Single substitutions in a nanobody designed against a PTS sugar transporter subunit IIA

A loop isoleucine, offering a partner both a branched hydrophobic side chain and a polar backbone, marks the site considered here on the PTS sugar transporter subunit IIA from Spirochaetia. All structures and outcomes are computed rather than measured, with effects on binding predicted by evaluating modelled interfaces.

Target sequence: MRILDYLNETSILFLKETHKDQILTTMAKKAAESGYVSSEKAFVDAILERETIMSTGIGLQVAIPHAKMDGIKEFFVLAAVLEKDVPWDSLDKKPVRLVFMIGGPSDRQSDYLMILSKITLVIKNPERRKALMAAKTPQAVLDAFADL

Starting nanobody (VHH) sequence: QVQLVESGGGLVQPGGSLRLSCAASGFTPGIYTDNWVRQPPGKGLEWVSGIFEVSDVTTYADSVEGRFTIIRDNDKKMVYLQMTSLKTEDTAVYYCAKDLFPGGFGRRPPGGFVSEGQGTQVTVSS

Predicted complex (target, then binder):
């Protein structure tokens, strides 16, 4: 499995919003507009509901909001580079600058875990994480995932 | 096949020290919190400490903070619990456990722990 099977230029966003829920809503609506989900409202609600249970801010300025739903046929990933620091109640108590939203079917746990592992592998690499945070184009984001 | 194996328990006097080990195999790297939980005699499970693999954020139960240290060695695929200033109240079977999704430190995560070991006995007695 290659992480670039899930990321392309249309799945990469550069966002200026400074509130967590606005960012989550914007990204979830993008997923619906891209044809990844059959119900925009259901997906937006699932993403926001998941966030209220437990923060998806994993530290190192990264959040990984996600929802698995029977109505989604294939896993997808959206990436957002944030212009400003955004509070997310992250584990390390630092704001978020990178958001990776994952959606997919409820019955393919191993695929989900592998996608998550590839994302965290990039995040653990300081050079790749710095390149992601400095990215100004979708191609710069894609380059940070090279060889994965 | 995933597996967690605890070791390092034993009998120790109050004020003493002990280091517990947890060997992990078969787990996908980068997606778990590692936890120590304990079961005192006649009581339910009690969360002790946790560390997130990606960010190295550590958390501790109030009862052990300042005395216990959780340590992760990625190269050896080991998690340790360094215990010092042990008290009779620390007597318990200690388990290591993995959970998906950060934020489970001292909180009940959705779905509970993904995996637990078989446990190692720590007895603190004069």
């Amino acid at each position: 499995m290659r992480i670039l099977d899930y990321l392309n230029e249309t799945s990469i966003l550069f966002l200026k919003e400074t509130h967590k829920d606005q960012i989550l809503t914007t990204m979830a609506k993008k997923a619906a507009e891209s044809g990844y989900v059959s119900s925009e409202k259901a997906f937006v609600d699932a993403i926001l509901e998941r966030e209220t249970i437990m923060s998806t801010g994993i530290g190192l300025q990264v959040a990984i909001p996600h929802a698995k739903m029977d109505g989604i046929k294939e896993f997808f990933v959206l990436a957002a580079v944030l212009e400003k620091d955004v509070p997310w109640d992250s584990l390390d108590k630092k704001p978020v600058r990178l958001v990776f939203m994952i959606g997919g079917p409820s019955d393919r746990q191993s695929d989900y875990l592998m996608i998550l592992s590839k994302i965290t592998l990039v995040i653990k690499n300081p050079e790749r994480r710095k390149a992601l945070m400095a990215a100004k184009t979708p191609q710069a984001v894609l380059d940070a995932f090279a060889d994965l | 096949q995933v597996q967690l194996v605890e070791s390092g328990g034993g009998l120790v006097q109050p004020g003493g020290s002990l280091r517990l080990s947890c060997a992990a195999s078969g787990f996908t790297p980068g997606i778990y919190t590692d936890n120590w939980v304990r079961q005192p005699p006649g009581k339910g499970l009690e969360w002790v400490s946790g560390i997130f693999e990606v960010s190295d954020v550590t958390t501790y139960a109030d009862s052990v903070e300042g005395r216990f240290t959780i340590i992760r060695d990625n190269d050896k695929k080991m998690v340790y619990l360094q215990m010092t200033s042990l008290k009779t109240e620390d007597t318990a079977v200690y388990y290591c456990a993995k959970d998906l999704f950060p934020g489970g430190f001292g909180r009940r995560p959705p779905g509970g722990f993904v995996s637990e070991g078989q446990g190692t006995q720590v007895t603190v007695s004069s």

Numbering runs sequentially along each chain and follows no antibody scheme. The isoleucine is target I58, and the site also includes loop residues L91 and D92 and a helical face running from Q109 to K124. Each round makes one substitution in the parent sequence, the best design up to that point.

Round 1 makes S55T in CDR2, the binder's second antigen-recognition loop, where the serine hydrogen bonds to the backbone of target I58. The variant ranks about level with the parent sequence and is not kept. Threonine preserves the bond and packs against target I58, G59 and L60. Elsewhere, binder L100 gains contact with target Y112, while binder G30 loses a backbone hydrogen bond to target T120, so gains and losses may cancel.

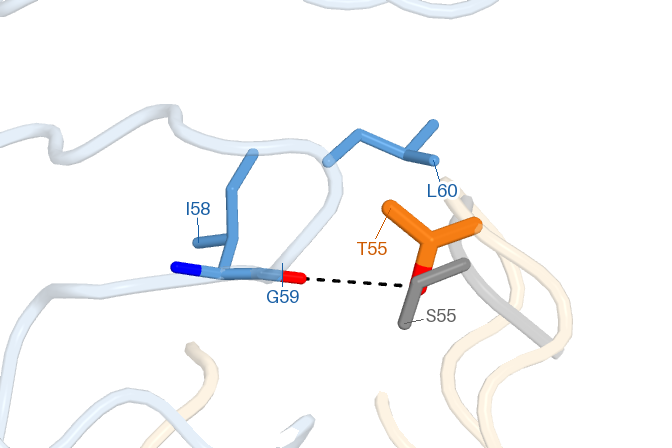
S55T beside target I58, G59 and L60, with the old side chain in gray, the new one in orange and target residues in blue. Each close-up shows one of several predicted models, with close polar atoms joined by dashes; the text goes by what most predictions agree on, which may be fewer bonds.

Round 2 introduces L100F in CDR3, replacing a leucine that rests against L113 on the target's helical face. The substitution is computed to be unfavorable, and leucine stays. The variant has no reliable pose from which to read contacts, but a rigid aromatic ring may fit against the helix less easily than the smaller leucine.

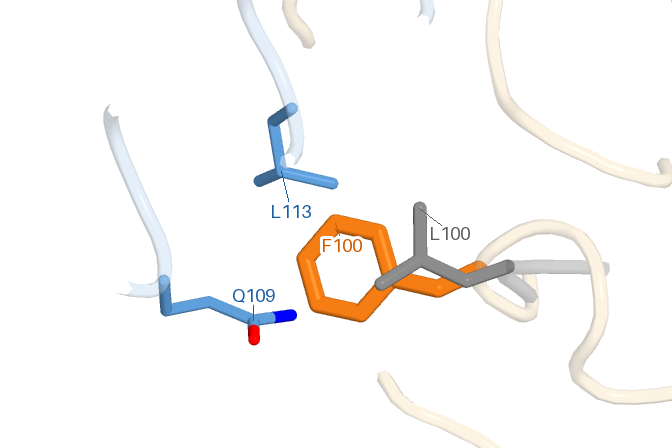
L100F with target Q109 and L113.

In round 3, G104L adds a side chain to a CDR3 glycine that only grazes target M54. Predicted binding is essentially unchanged, and glycine is retained. Leucine also does no more than brush M54, which suggests that the added hydrophobic surface finds little to bury itself against.

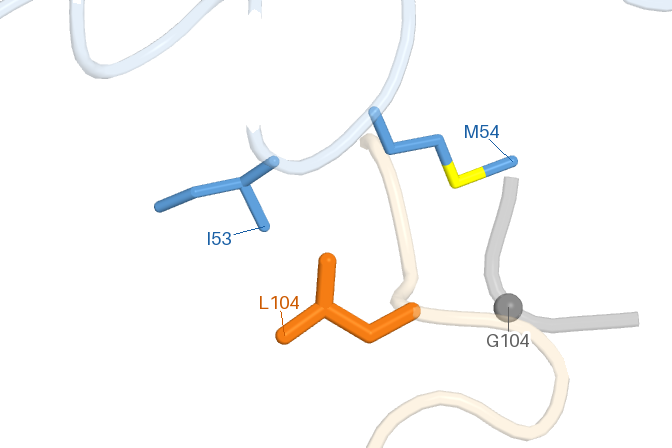
G104L with target I53 and M54.

Round 4 tests S55G, removing the binder side chain that hydrogen bonds to the backbone of target I58. This is expected to hurt binding, so the parent sequence stands. The new contacts are uncertain, though glycine has no hydroxyl to make that bond and may also leave CDR2 more flexible.

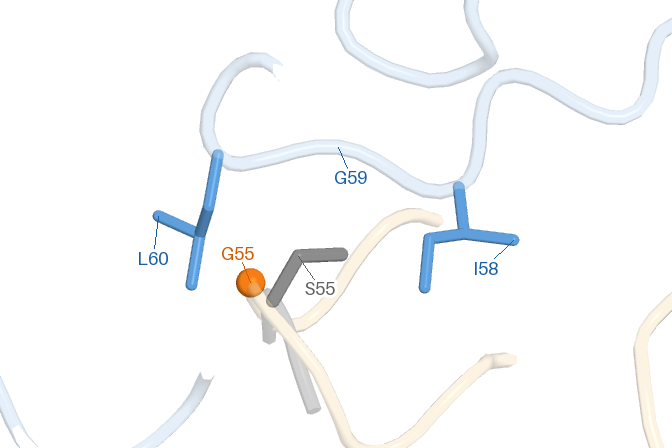
S55G with target I58, G59 and L60.

Round 5 replaces the same serine, the partner of the target I58 backbone, through S55Y. The variant ranks worse and is set aside. It cannot be placed on the target with confidence. Tyrosine carries its hydroxyl at the far end of a large ring, and the results together suggest that this position needs a hydroxyl close to the main chain, as in serine or threonine.

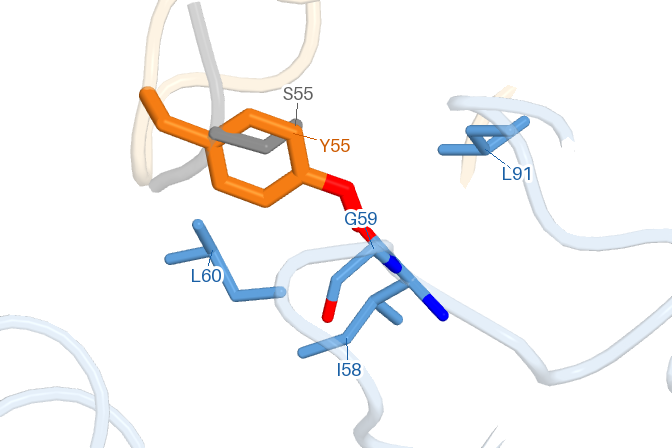
S55Y with target I58, G59, L60 and L91.

In round 6, V57M alters a CDR2 valine that lies against target L91 and D92. Methionine is predicted to diminish binding and is not adopted. No dependable pose emerges. One possibility is that a short, branched side chain fills the space beside this target loop more neatly than a long, flexible one.

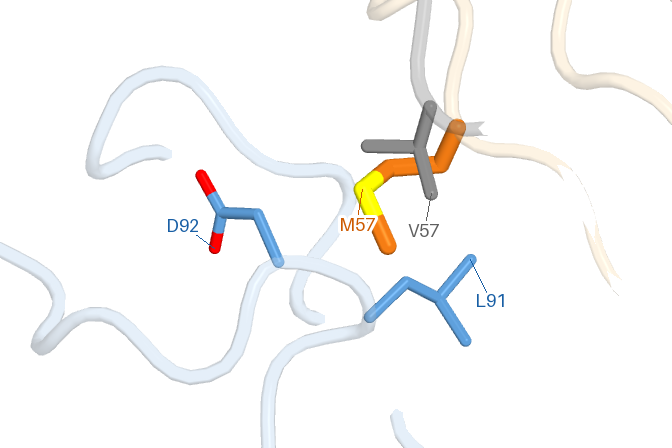
V57M with target L91 and D92.

Round 7 makes F52I in CDR2, where the phenylalanine contacts target I58 and L91. The variant ranks better and becomes the parent sequence. Isoleucine keeps both contacts, while binder V54 gains target I123 and binder L100 gains target Y112 and L116. The backbone hydrogen bond from binder G30 to target T120 is lost. The smaller side chain may let the neighboring parts of the binder settle more closely against the helix.

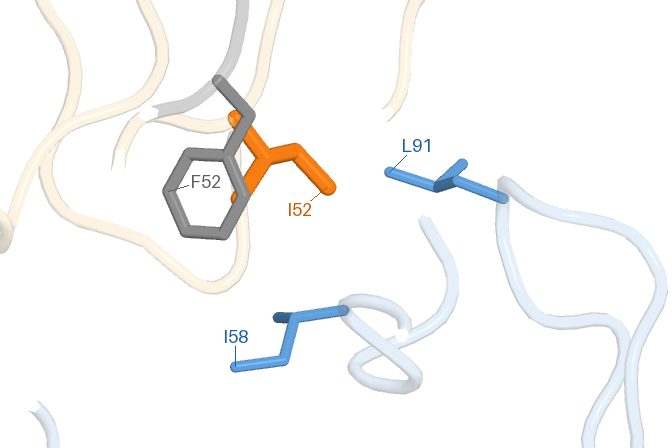
F52I with target I58 and L91.

Round 8 follows with I52R, exchanging the isoleucine that now meets target I58 and L91. The result is computed to be strongly unfavorable, and isoleucine remains. The modelling yields no trustworthy arrangement of the complex. A likely cause is the cost of placing a long, charged side chain against two hydrophobic residues that cannot replace its surrounding water.

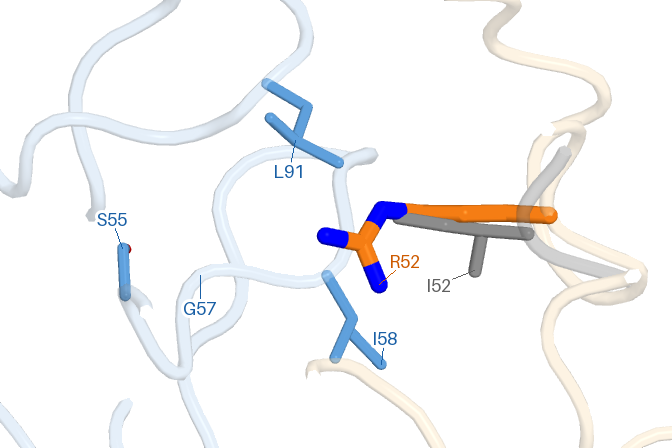
I52R with target S55, G57, I58 and L91.

In round 9, G103W changes a CDR3 glycine that lightly touches target R50 and M54. The ranking hardly moves, and the substitution is not carried forward. Despite its size, tryptophan makes only a glancing contact with M54. Like its neighbor at binder position 104, it probably sits at the rim of the interface, where bulk is tolerated but adds little.

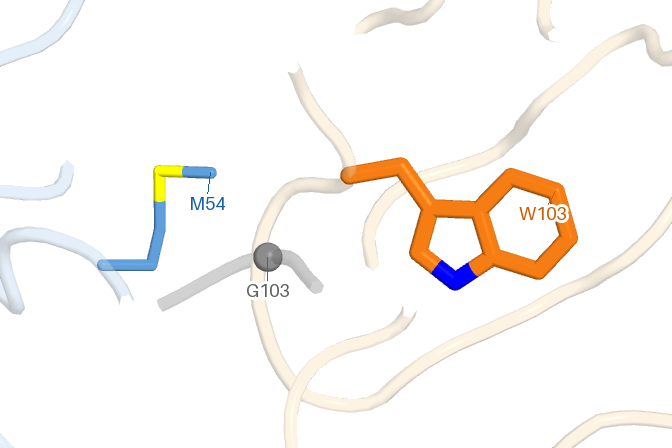
G103W near target M54, with the old binder laid onto the new pose.

Round 10 introduces F101L in CDR3, where the phenylalanine packs against target I58, I64 and T120. The variant is predicted to bind much more tightly and becomes the parent sequence, with F52I retained. Of those contacts leucine keeps only I58, but its backbone now hydrogen bonds to target Y112. Binder I52 also loses contact with target L91. The smaller residue may allow the CDR3 main chain to reach a position that is worth more than the packing given up.

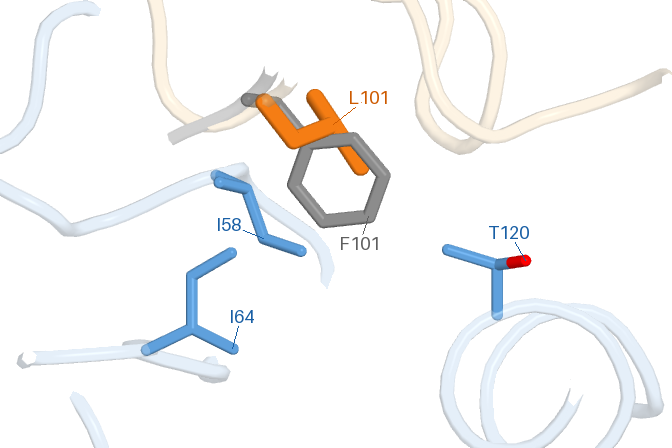
F101L with target I58, I64 and T120.

Round 11 tests I52L, swapping the binder isoleucine that leans on target I58 for its isomer. This variant ranks far worse and is dropped. Leucine contacts target L91 instead of I58. Binder S55 loses both its hydrogen bond to the I58 backbone and its packing against target G59, and binder V54 loses target I123, although binder G30 regains its bond to target T120. Moving the side chain's branch point appears to be enough to shift CDR2 out of register.

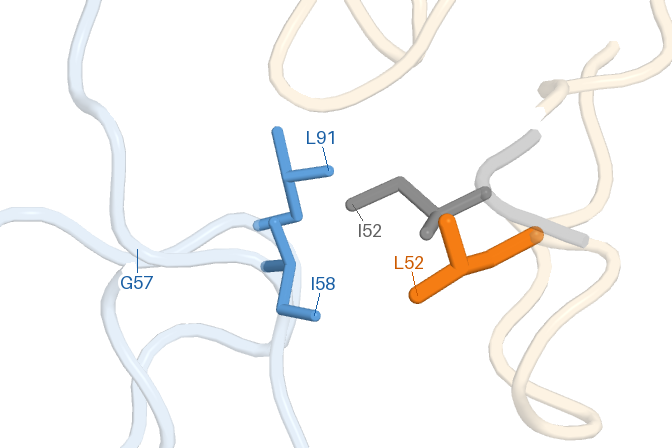
I52L with target G57, I58 and L91.

In round 12, L101Q replaces the binder leucine that touches target I58 and bonds through its backbone to target Y112. The change is expected to hurt binding greatly, so leucine is kept. Glutamine makes neither interaction and only skims target Y112, L116 and T120. Binder V54 and P102 pick up contact with I58, and P102 loses target I64. A polar amide is probably ill suited to this largely hydrophobic space between loop and helix.

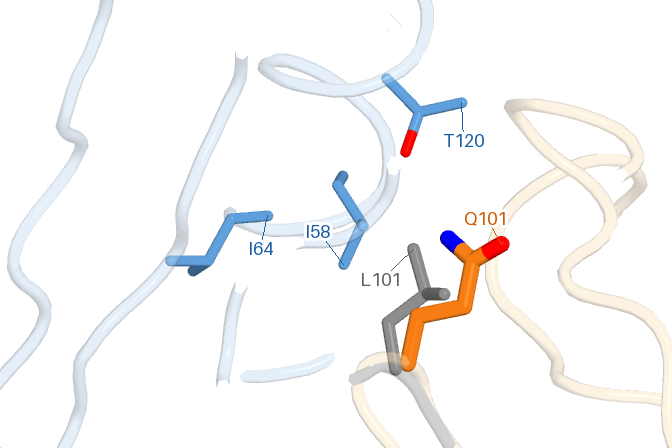
L101Q with target I58, I64 and T120.

Round 13 makes V54G at the CDR2 valine that sits against T120, I123 and K124 of the target helix. Much weaker binding is predicted, and the parent sequence is unchanged. The variant's pose is unresolved, but glycine has no side chain to supply that packing, and its flexibility may also unsettle the adjacent binder S55.

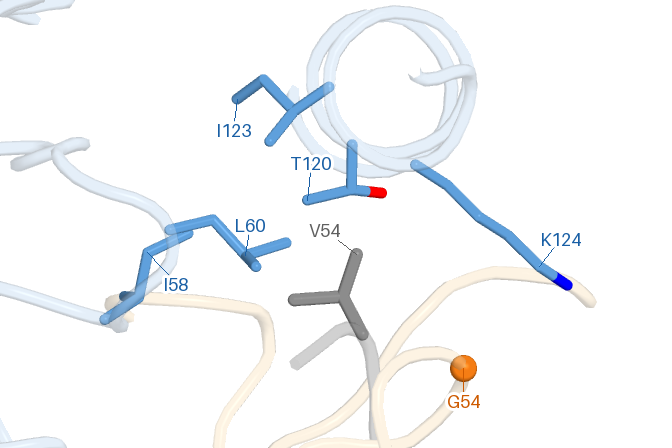
V54G with target I58, L60, T120, I123 and K124.

Round 14 turns to CDR1 with I31Y, at an isoleucine that contacts target L113, L116 and S117. Tyrosine is computed to be highly unfavorable and is not retained. No convincing placement is found for this variant. The long phenolic side chain may be too large for a patch of helix that accommodates a compact aliphatic residue.

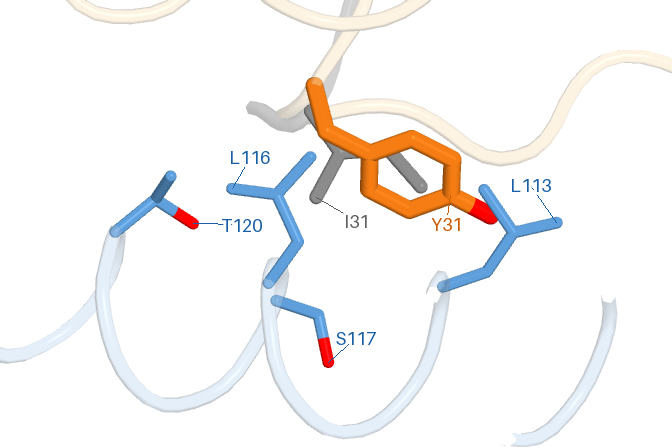
I31Y with target L113, L116, S117 and T120.

In round 15, R107S shortens a CDR3 arginine that lies against target M54. The variant ranks worse, so arginine stays. Serine makes no consistent contact with the target. Arginine's contribution may therefore come from its reach, since its long side chain can pack against a methionine without any need for a salt bridge.

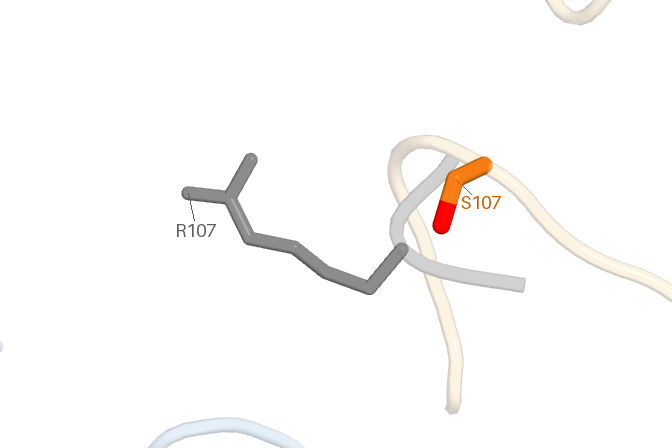
R107S with the old binder laid onto the new pose and no target residue near enough to be drawn.

Round 16 tests P102F, at a CDR3 proline that in the parent sequence nestles against target T56, I64 and H66. The substitution is predicted to diminish binding sharply and is not kept. Phenylalanine holds these contacts and adds target I58, but binder L101 loses both its packing against I58 and its backbone hydrogen bond to target Y112. Binder V54 also loses target I123. The ring may crowd out L101, or the loop may need proline's rigidity to hold that neighbor in place.

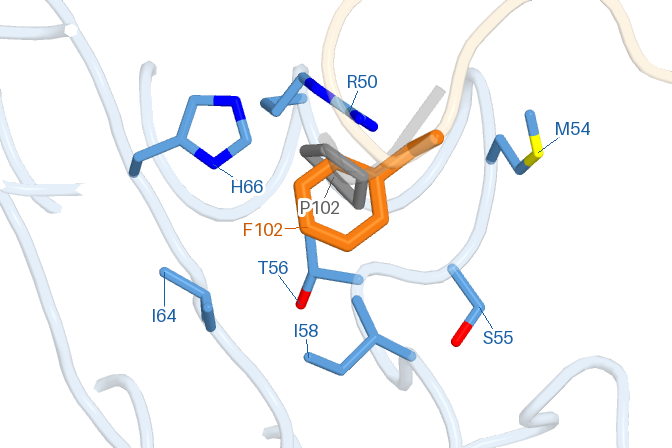
P102F with target residues including T56, I58, I64 and H66.

The best design overall is the one from round 10, which carries F52I and F101L. It ranks far better than the starting nanobody, and its interface is predicted with moderate confidence.

Final sequence: QVQLVESGGGLVQPGGSLRLSCAASGFTPGIYTDNWVRQPPGKGLEWVSGIIEVSDVTTYADSVEGRFTIIRDNDKKMVYLQMTSLKTEDTAVYYCAKDLLPGGFGRRPPGGFVSEGQGTQVTVSS

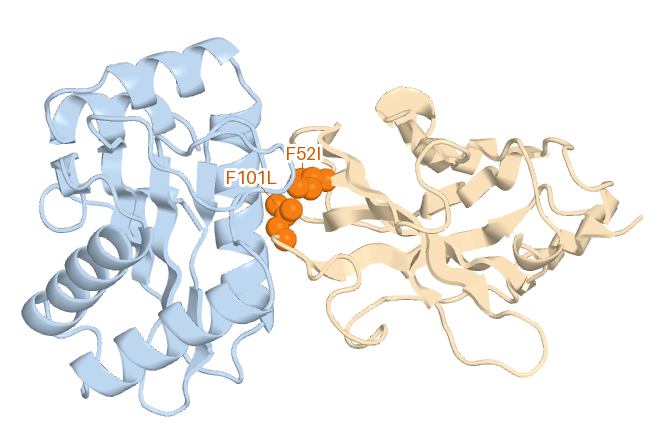
The whole final complex, with the target in pale blue, the binder in pale orange and the side chains changed by F52I and F101L as orange spheres.

The predictions favor a binder that meets target I58 with precisely shaped aliphatic side chains and a short hydroxyl. That means isoleucine at binder position 52, leucine at 101 with its backbone bonded to target Y112, and serine at 55 bonded to the I58 backbone, where threonine does about as well in the starting design. Along the target helix from Y112 to K124, they favor the compact hydrophobic binder residues I31, V54 and L100. Binder V57 suits target L91 and D92, binder P102 suits target T56, I64 and H66, and the long binder R107 reaches target M54.

The predictions disfavor aromatic rings at binder positions 31, 52, 55, 100, 101 and 102, as well as arginine at 52 or glutamine at 101 beside target I58. Glycine at 54 or 55, methionine at 57 and serine at 107 also rank worse, and added bulk at 103 or 104 brings no computed gain. Hydrophobicity alone does not appear to be enough for this target, since even leucine in place of isoleucine at 52 is predicted to bind far more weakly.